A nanobody against an SH2 domain-containing protein

We began with a nanobody of 115 residues, set against a patch of helices and loops on an SH2 domain-containing protein from Percomorphaceae. Every structure and every effect on binding described here was computed, and none was measured.

The starting nanobody was: QVQLQESGGGLVQAGGSLRLSCAASGSIADADMVTWYRQAPGKQREWVATMFLGGFILYASSVEGRFTLSRDNAKNTVYLQMNSLKPEDTAVYYCNLNRNFRDYWGQGTQVTVSS

The target was: MGTFLPGSMDREGVLVQSIYFGRIGSEETERLLERFGHDGSFLLRDSETVQGAFCLCVRKTPFVHTYRLVHSADGWCLQDLRVRPQRFRTLETLIETYRRSTASDVGIVPFTDPLDKTQLQNNLEFVYMEVSSSSSNGSVC

Co-folded model of the target and the binder:
Amino acid sequence: MGTFLPGSMDREGVLVQSIYFGRIGSEETERLLERFGHDGSFLLRDSETVQGAFCLCVRKTPFVHTYRLVHSADGWCLQDLRVRPQRFRTLETLIETYRRSTASDVGIVPFTDPLDKTQLQNNLEFVYMEVSSSSSNGSVC
Amino acid sequence: QVQLQESGGGLVQAGGSLRLSCAASGSIADADMVTWYRQAPGKQREWVATMFLGGFILYASSVEGRFTLSRDNAKNTVYLQMNSLKPEDTAVYYCNLNRNFRDYWGQGTQVTVSS
């Protein structure tokens, strides 16, 4: 097993690729999860404060809960004082393990629905619906 | 490895327009993200806009409605059309391409908007 070799150990699966939004900030994360998500929707972005770390961001209204994922010699870990430490070889395994768990089992907000960046649309439908709602006919969208 | 080169910057009066280009040395068709950042003197680098794999585009609120991100896969080039420019848009603009969790950066192009 070659640990951390380029192209073999740094390659994550399709799930991680689909939910990774790069260096967007917390405001953009909240906008994305509010517009396109629902409670349980989640995405991955760069940590703004820890080089090489990522933030797993989970919607549970009225908040977006953010968990830092850090890498060490022993693998990836979710960095939270309330969560029992556990190490994973890949981000995908970490995410899938906690995704199958309930909040009562591990102390994190449940996340179920990956926000897949390849399935998002440029708001033609939302713009149309928002204009219709703003005509003030009393209907709720 | 992909190399990026920005161009199209310059001096323009407020209210004017510029189109920045980011030419890639290889294919951009399957990039996970293509991003423009900008950095004004003495300030931290600011995210401007990202095009995600699949074509979804997200803009910073400060530029939405004025800037348009697009690409031409045949030319391996990304464009940032900047309209209704303001002095606050003065910065060095950087192109970034992310593929498989790796970032590739251009050298930047200066945009100066005079009042």

Numbering runs sequentially along each chain, with no antibody scheme. In the binder's CDR1, M33 lay against target Y20, F21 and G22. In CDR2, F52 met target F21 and K117, L53 met target T118, and F56 and L58 sat around target L32. In CDR3, F101 rested on target E12, V16, Q17 and Y20. Each step made substitutions in the best design so far, the incumbent.

Step one combined N98Y and F101V, and the variant was predicted to bind far worse. Binder N98 had only grazed target Y20, while F101 had covered a broader patch. Losing that ring may have mattered, but the substitutions came together and no reliable pose emerged. Both were dropped.

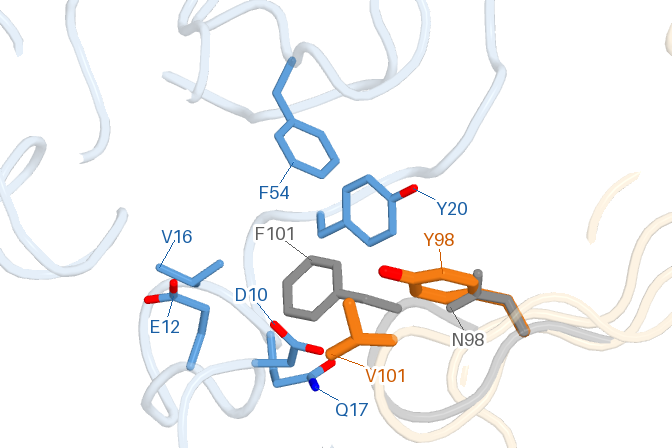
Binder F101V and N98Y are overlaid on the earlier pose near target V16, Q17 and Y20, with old side chains gray, new ones orange and target residues blue. In every panel, a dashed line is a polar contact in that particular model; the discussion ignores those that don't recur across predictions.

In step two, D32T, F52I, L53I and L58I shifted modelled binding sharply for the worse. Each introduced a side chain branched close to the backbone, which may have disturbed packing against target F21, L32 and T118. The variant could not be placed with confidence, and the starting design stayed.

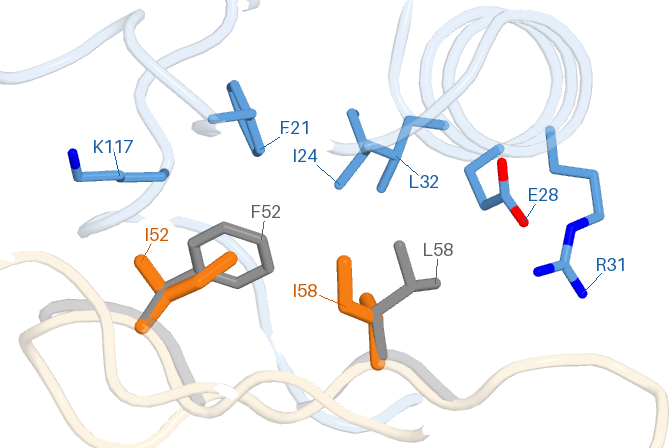
Binder L58I and F52I are overlaid on the earlier pose near target F21, E28, L32 and K117.

Step three, M33Q with F52Y, left the nanobody a stronger binder in the prediction. Binder Q33 and Y52 both stayed against target F21, and they added hydrogen bonds to the target backbone, at Y20 and F21 respectively. This loop seemed to reward side chains that could both cover it and satisfy its polar groups, though neither substitution was tried alone. The pair entered the incumbent.

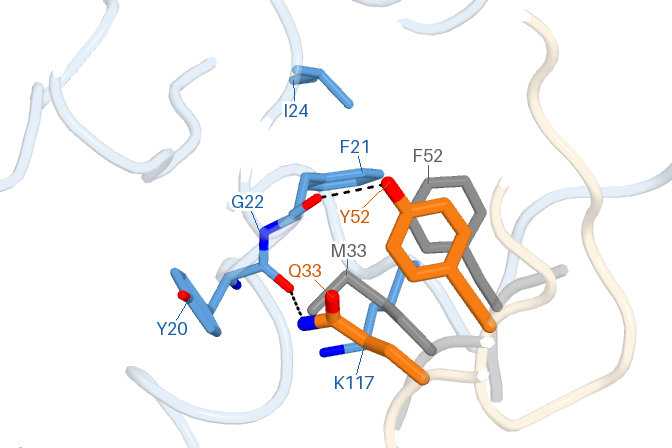
Binder M33Q and F52Y are shown with target Y20, F21, G22 and K117.

With G55L applied in step four, predicted binding was roughly maintained. The glycine's backbone hydrogen bond to target N122 gave way to leucine contacts with target Q121 and E125. The pose shifted, and binder F56 lost target L32 while reaching L124. Gains and losses may have cancelled, and G55 stayed.

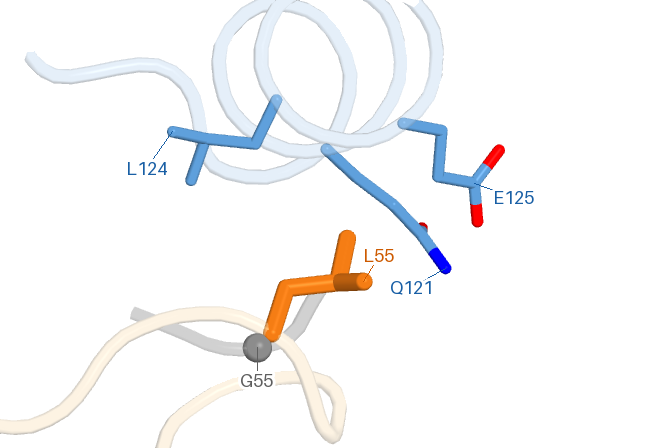
Binder G55L is shown near target Q121, L124 and E125, with the old binder overlaid on the new pose.

In step five, computed affinity following D32T turned out lower. The aspartate had only brushed target Q17 and K117, whereas threonine leaned on K117 and hydrogen-bonded to it, so the contacts did not explain the loss. Perhaps a negative charge near that lysine was worth more. The incumbent kept D32.

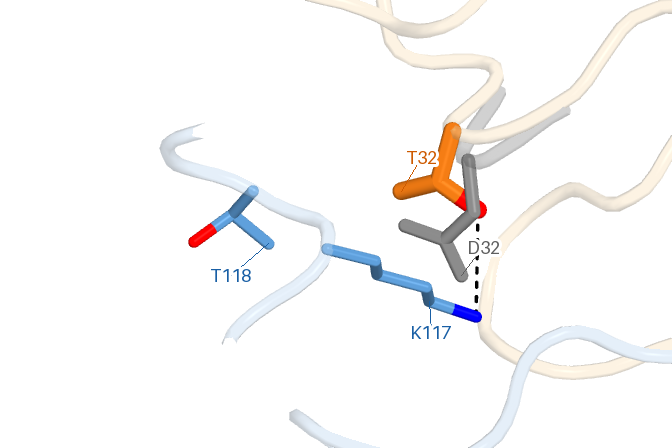
Binder D32T is shown near target K117 and T118, with the old binder overlaid on the new pose.

Step six was L53W, and this variant was expected to bind far worse. Tryptophan touched target T118 as leucine had, but the pose moved and binder F56 came off target L32. The bulky ring may have displaced CDR2, at a cost that a new salt bridge from binder D103 to target R23 did not repay. L53 stayed.

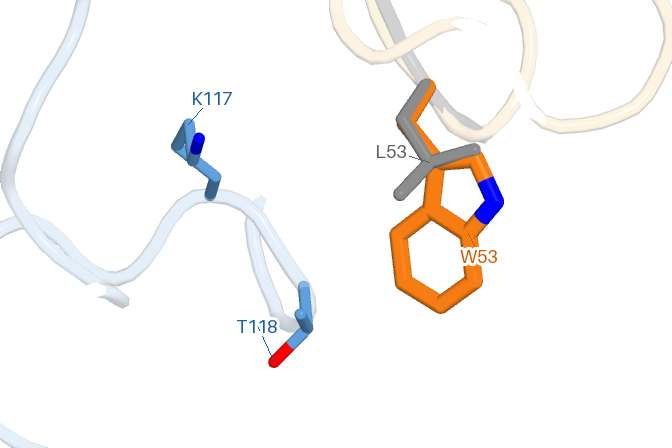
Binder L53W is shown near target K117 and T118, with the old binder overlaid on the new pose.

In step seven, F56Y shifted predicted binding favorably. Tyrosine kept target F36 and L120 but gave up L32 and Q121. Meanwhile binder W47, Y52 and L58 gained contacts with target R31, L120 and F36 respectively. No hydrogen bond appeared for the new hydroxyl, so the benefit may have come from the neighbors settling more closely. This variant became the incumbent.

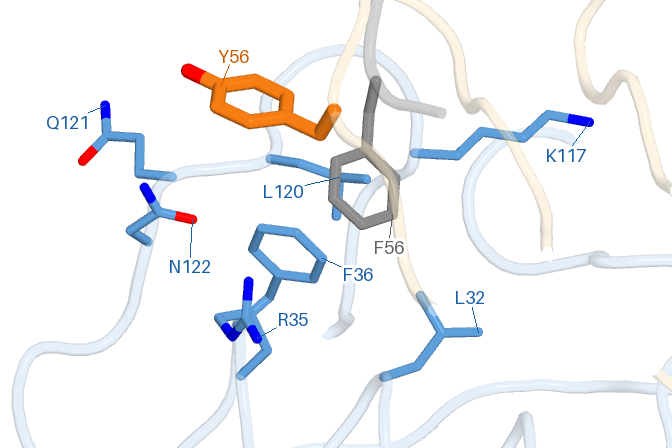
Binder F56Y is shown with target L32, F36, L120 and Q121.

Step eight, D30S, left the nanobody about as good a binder in the model. Neither side chain made lasting contact with the target, which plausibly explained the indifference. The incumbent was unchanged.

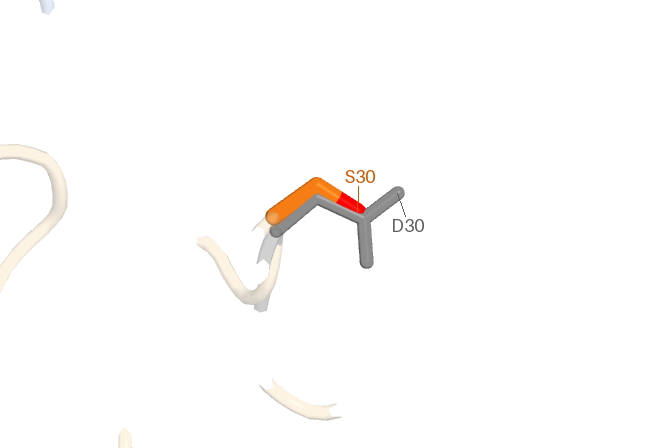
Binder D30S is shown, with no target residue near enough to draw.

With F101I applied in step nine, predicted binding was greatly reduced. Isoleucine touched the same target residues as the ring, by then M9, D10, Q17 and Y20, while binder L58 lost target R35 and F36. A broad aromatic face may have filled this patch better and helped seat the rest of the binder. F101 stayed.

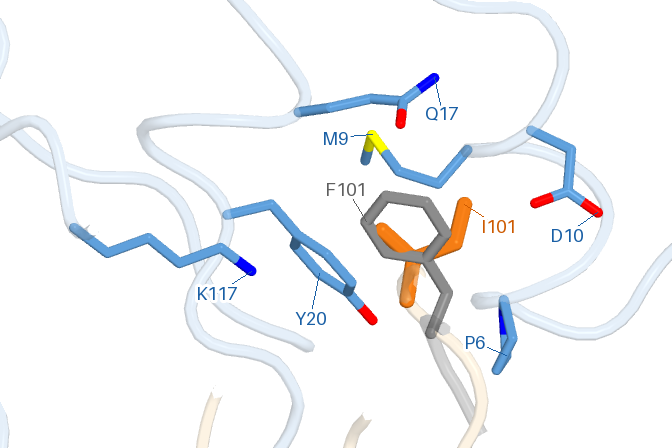
Binder F101I is shown with target M9, D10, Q17 and Y20.

In step ten, modelled affinity following D30S, G55D, Y56V and R102E turned out higher. Valine kept target F36 and L120 and added Q121, so a ring appeared unnecessary there. Binder S30, D55 and E102 had no persistent target partners, and the old R102 had only skimmed target D10. No single substitution could take the credit, and all four entered the incumbent.

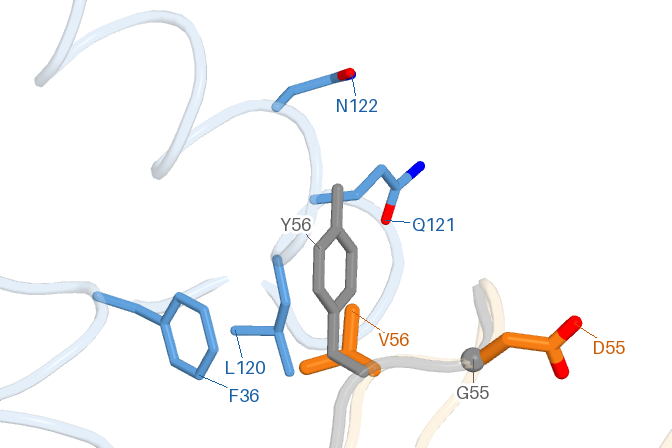
Binder Y56V and G55D are shown with target F36, L120, Q121 and N122.

Step eleven combined D32S, Y52P, L53E and F101L, and the variant was predicted to bind far worse. In the incumbent, D32 formed a salt bridge with target K117, while Y52 lay among target F21, L32 and L120 and hydrogen-bonded to E28. Serine lacked the charge, and proline the aromatic ring and hydroxyl. These were plausible costs, but there was no trustworthy pose in which to check them. None of the four was kept.

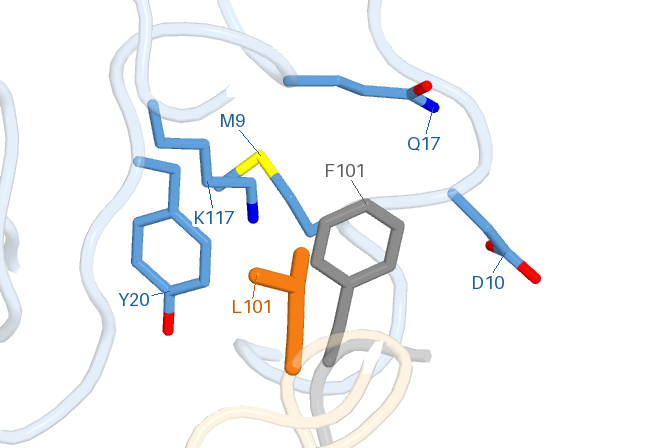
Binder F101L is overlaid on the earlier pose near target M9, D10, Q17 and Y20.

In step twelve, T50Y and L58W moved computed binding steeply downward. Binder T50 had hydrogen-bonded to target E28, and L58 had nestled among target R31, L32, R35 and F36. The new rings landed elsewhere, around target R84 and P85, in a different pose. Together they were probably too large for the original site, and both were dropped.

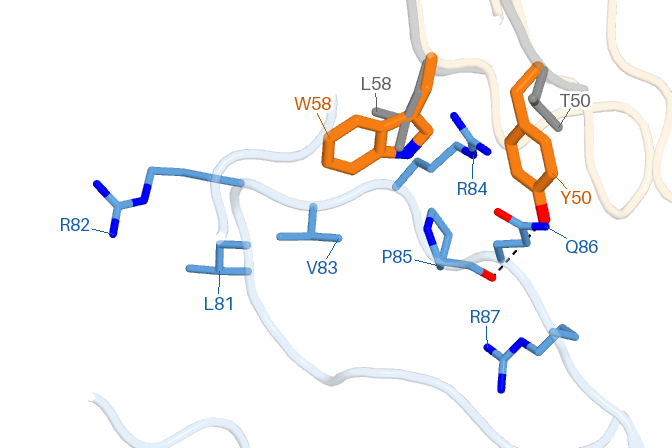
Binder L58W and T50Y are shown near target R82 through Q86, with the old binder overlaid on the new pose.

Step thirteen, L58M with F101L, left a weaker binder by prediction. Methionine kept the same target neighbors as L58, while binder L101 lost target Q17 and picked up F4. Given the F101I result, the missing ring was the likelier cause, though methionine could not be cleared. The incumbent stood.

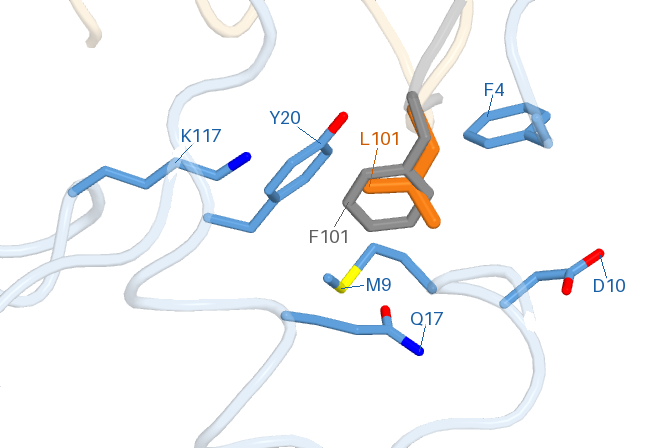
Binder F101L is shown with target F4, M9, D10, Q17 and Y20.

With T50I, Y52W, L58H and Y59K applied in step fourteen, binding was expected to be greatly reduced. The binder lost the hydroxyls at 50 and 52 that had bonded to target E28, and position 58, beside target L32 and F36, became more polar. Binder Y59 had held target R31 through a backbone hydrogen bond. No dependable pose remained to help assign blame, and the set was discarded.

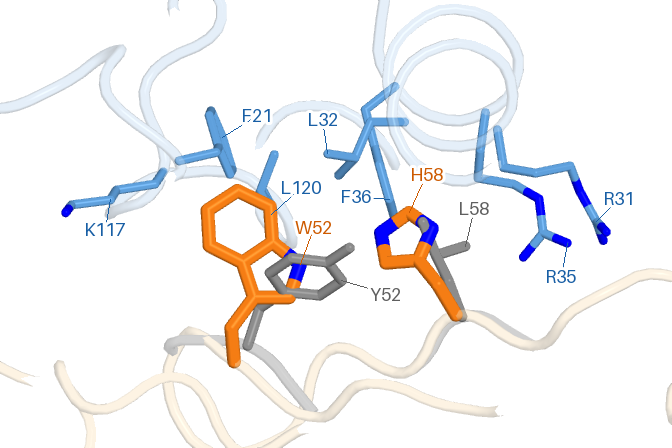
Binder Y52W and L58H are overlaid on the earlier pose near target F21, L32, F36 and L120.

In step fifteen, predicted affinity following V56M was essentially unchanged. Methionine met target F36, L120 and Q121 just as valine had, suggesting that this spot accepted hydrophobic side chains of different lengths. V56 stayed.

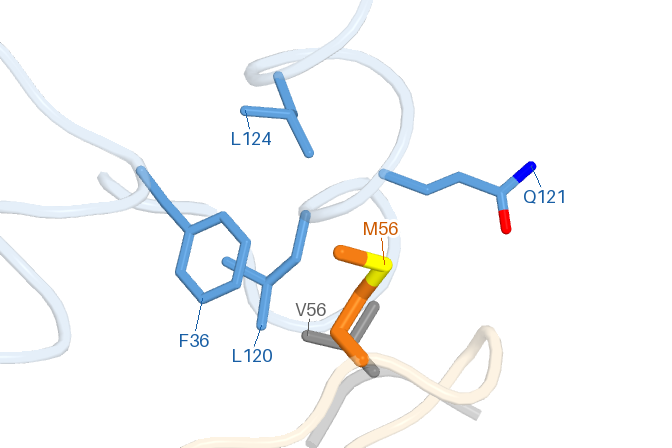
Binder V56M is shown with target F36, L120, Q121 and L124.

Step sixteen was G54Y, and the variant was modelled to bind about equally well. Glycine had scarcely reached target Q121, whereas tyrosine lay against both T118 and Q121. Covering these polar residues apparently added little, and G54 stayed.

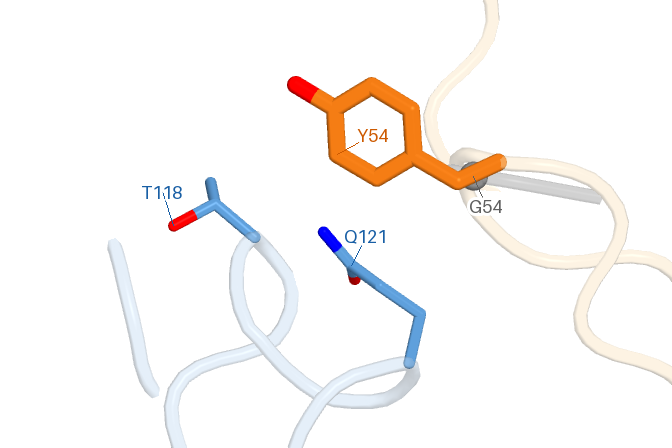
Binder G54Y is shown with target T118 and Q121.

The best design overall was therefore the incumbent from step ten. It differed from the start by D30S, M33Q, F52Y, G55D, F56V and R102E, had a confidently modelled interface, and was predicted to bind far better.

Its sequence was: QVQLQESGGGLVQAGGSLRLSCAASGSIASADQVTWYRQAPGKQREWVATMYLGDVILYASSVEGRFTLSRDNAKNTVYLQMNSLKPEDTAVYYCNLNRNFEDYWGQGTQVTVSS

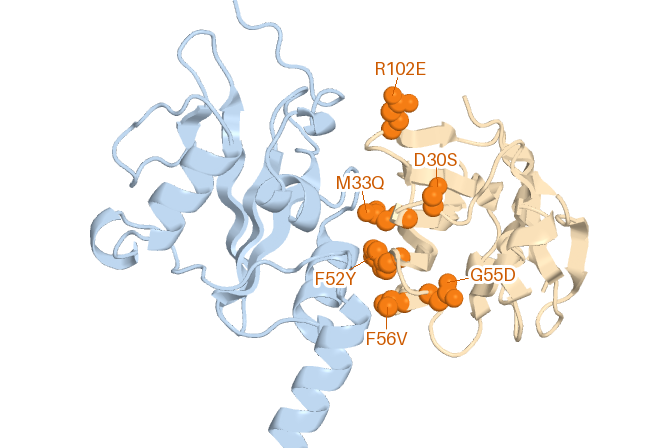
The whole final complex is shown with the target pale blue, the binder pale orange and the side chains that differ from the start as orange spheres.

So what did this target want from a binder? Around target F21 and E28, the predictions favored close packing combined with hydrogen bonds, supplied by binder Q33, W47, T50 and Y52. Over target L32, F36 and L120, they favored hydrophobic cover, with leucine at binder 58 and some freedom at 56, where valine and methionine served alike. At binder 101 they favored phenylalanine, as every variant with an aliphatic replacement fared worse.

The favored design also answered the target's basic residues with acids, pairing binder D32 with target K117, binder E64 with target R31 and R35, and binder D103 with target R23, although only D32 was tested. The predictions argued against removing that aspartate or the ring at 101, against tryptophan at 53, and against large rings at 50 and 58 together. Extra contact from binder 54 or 55 brought no clear predicted gain.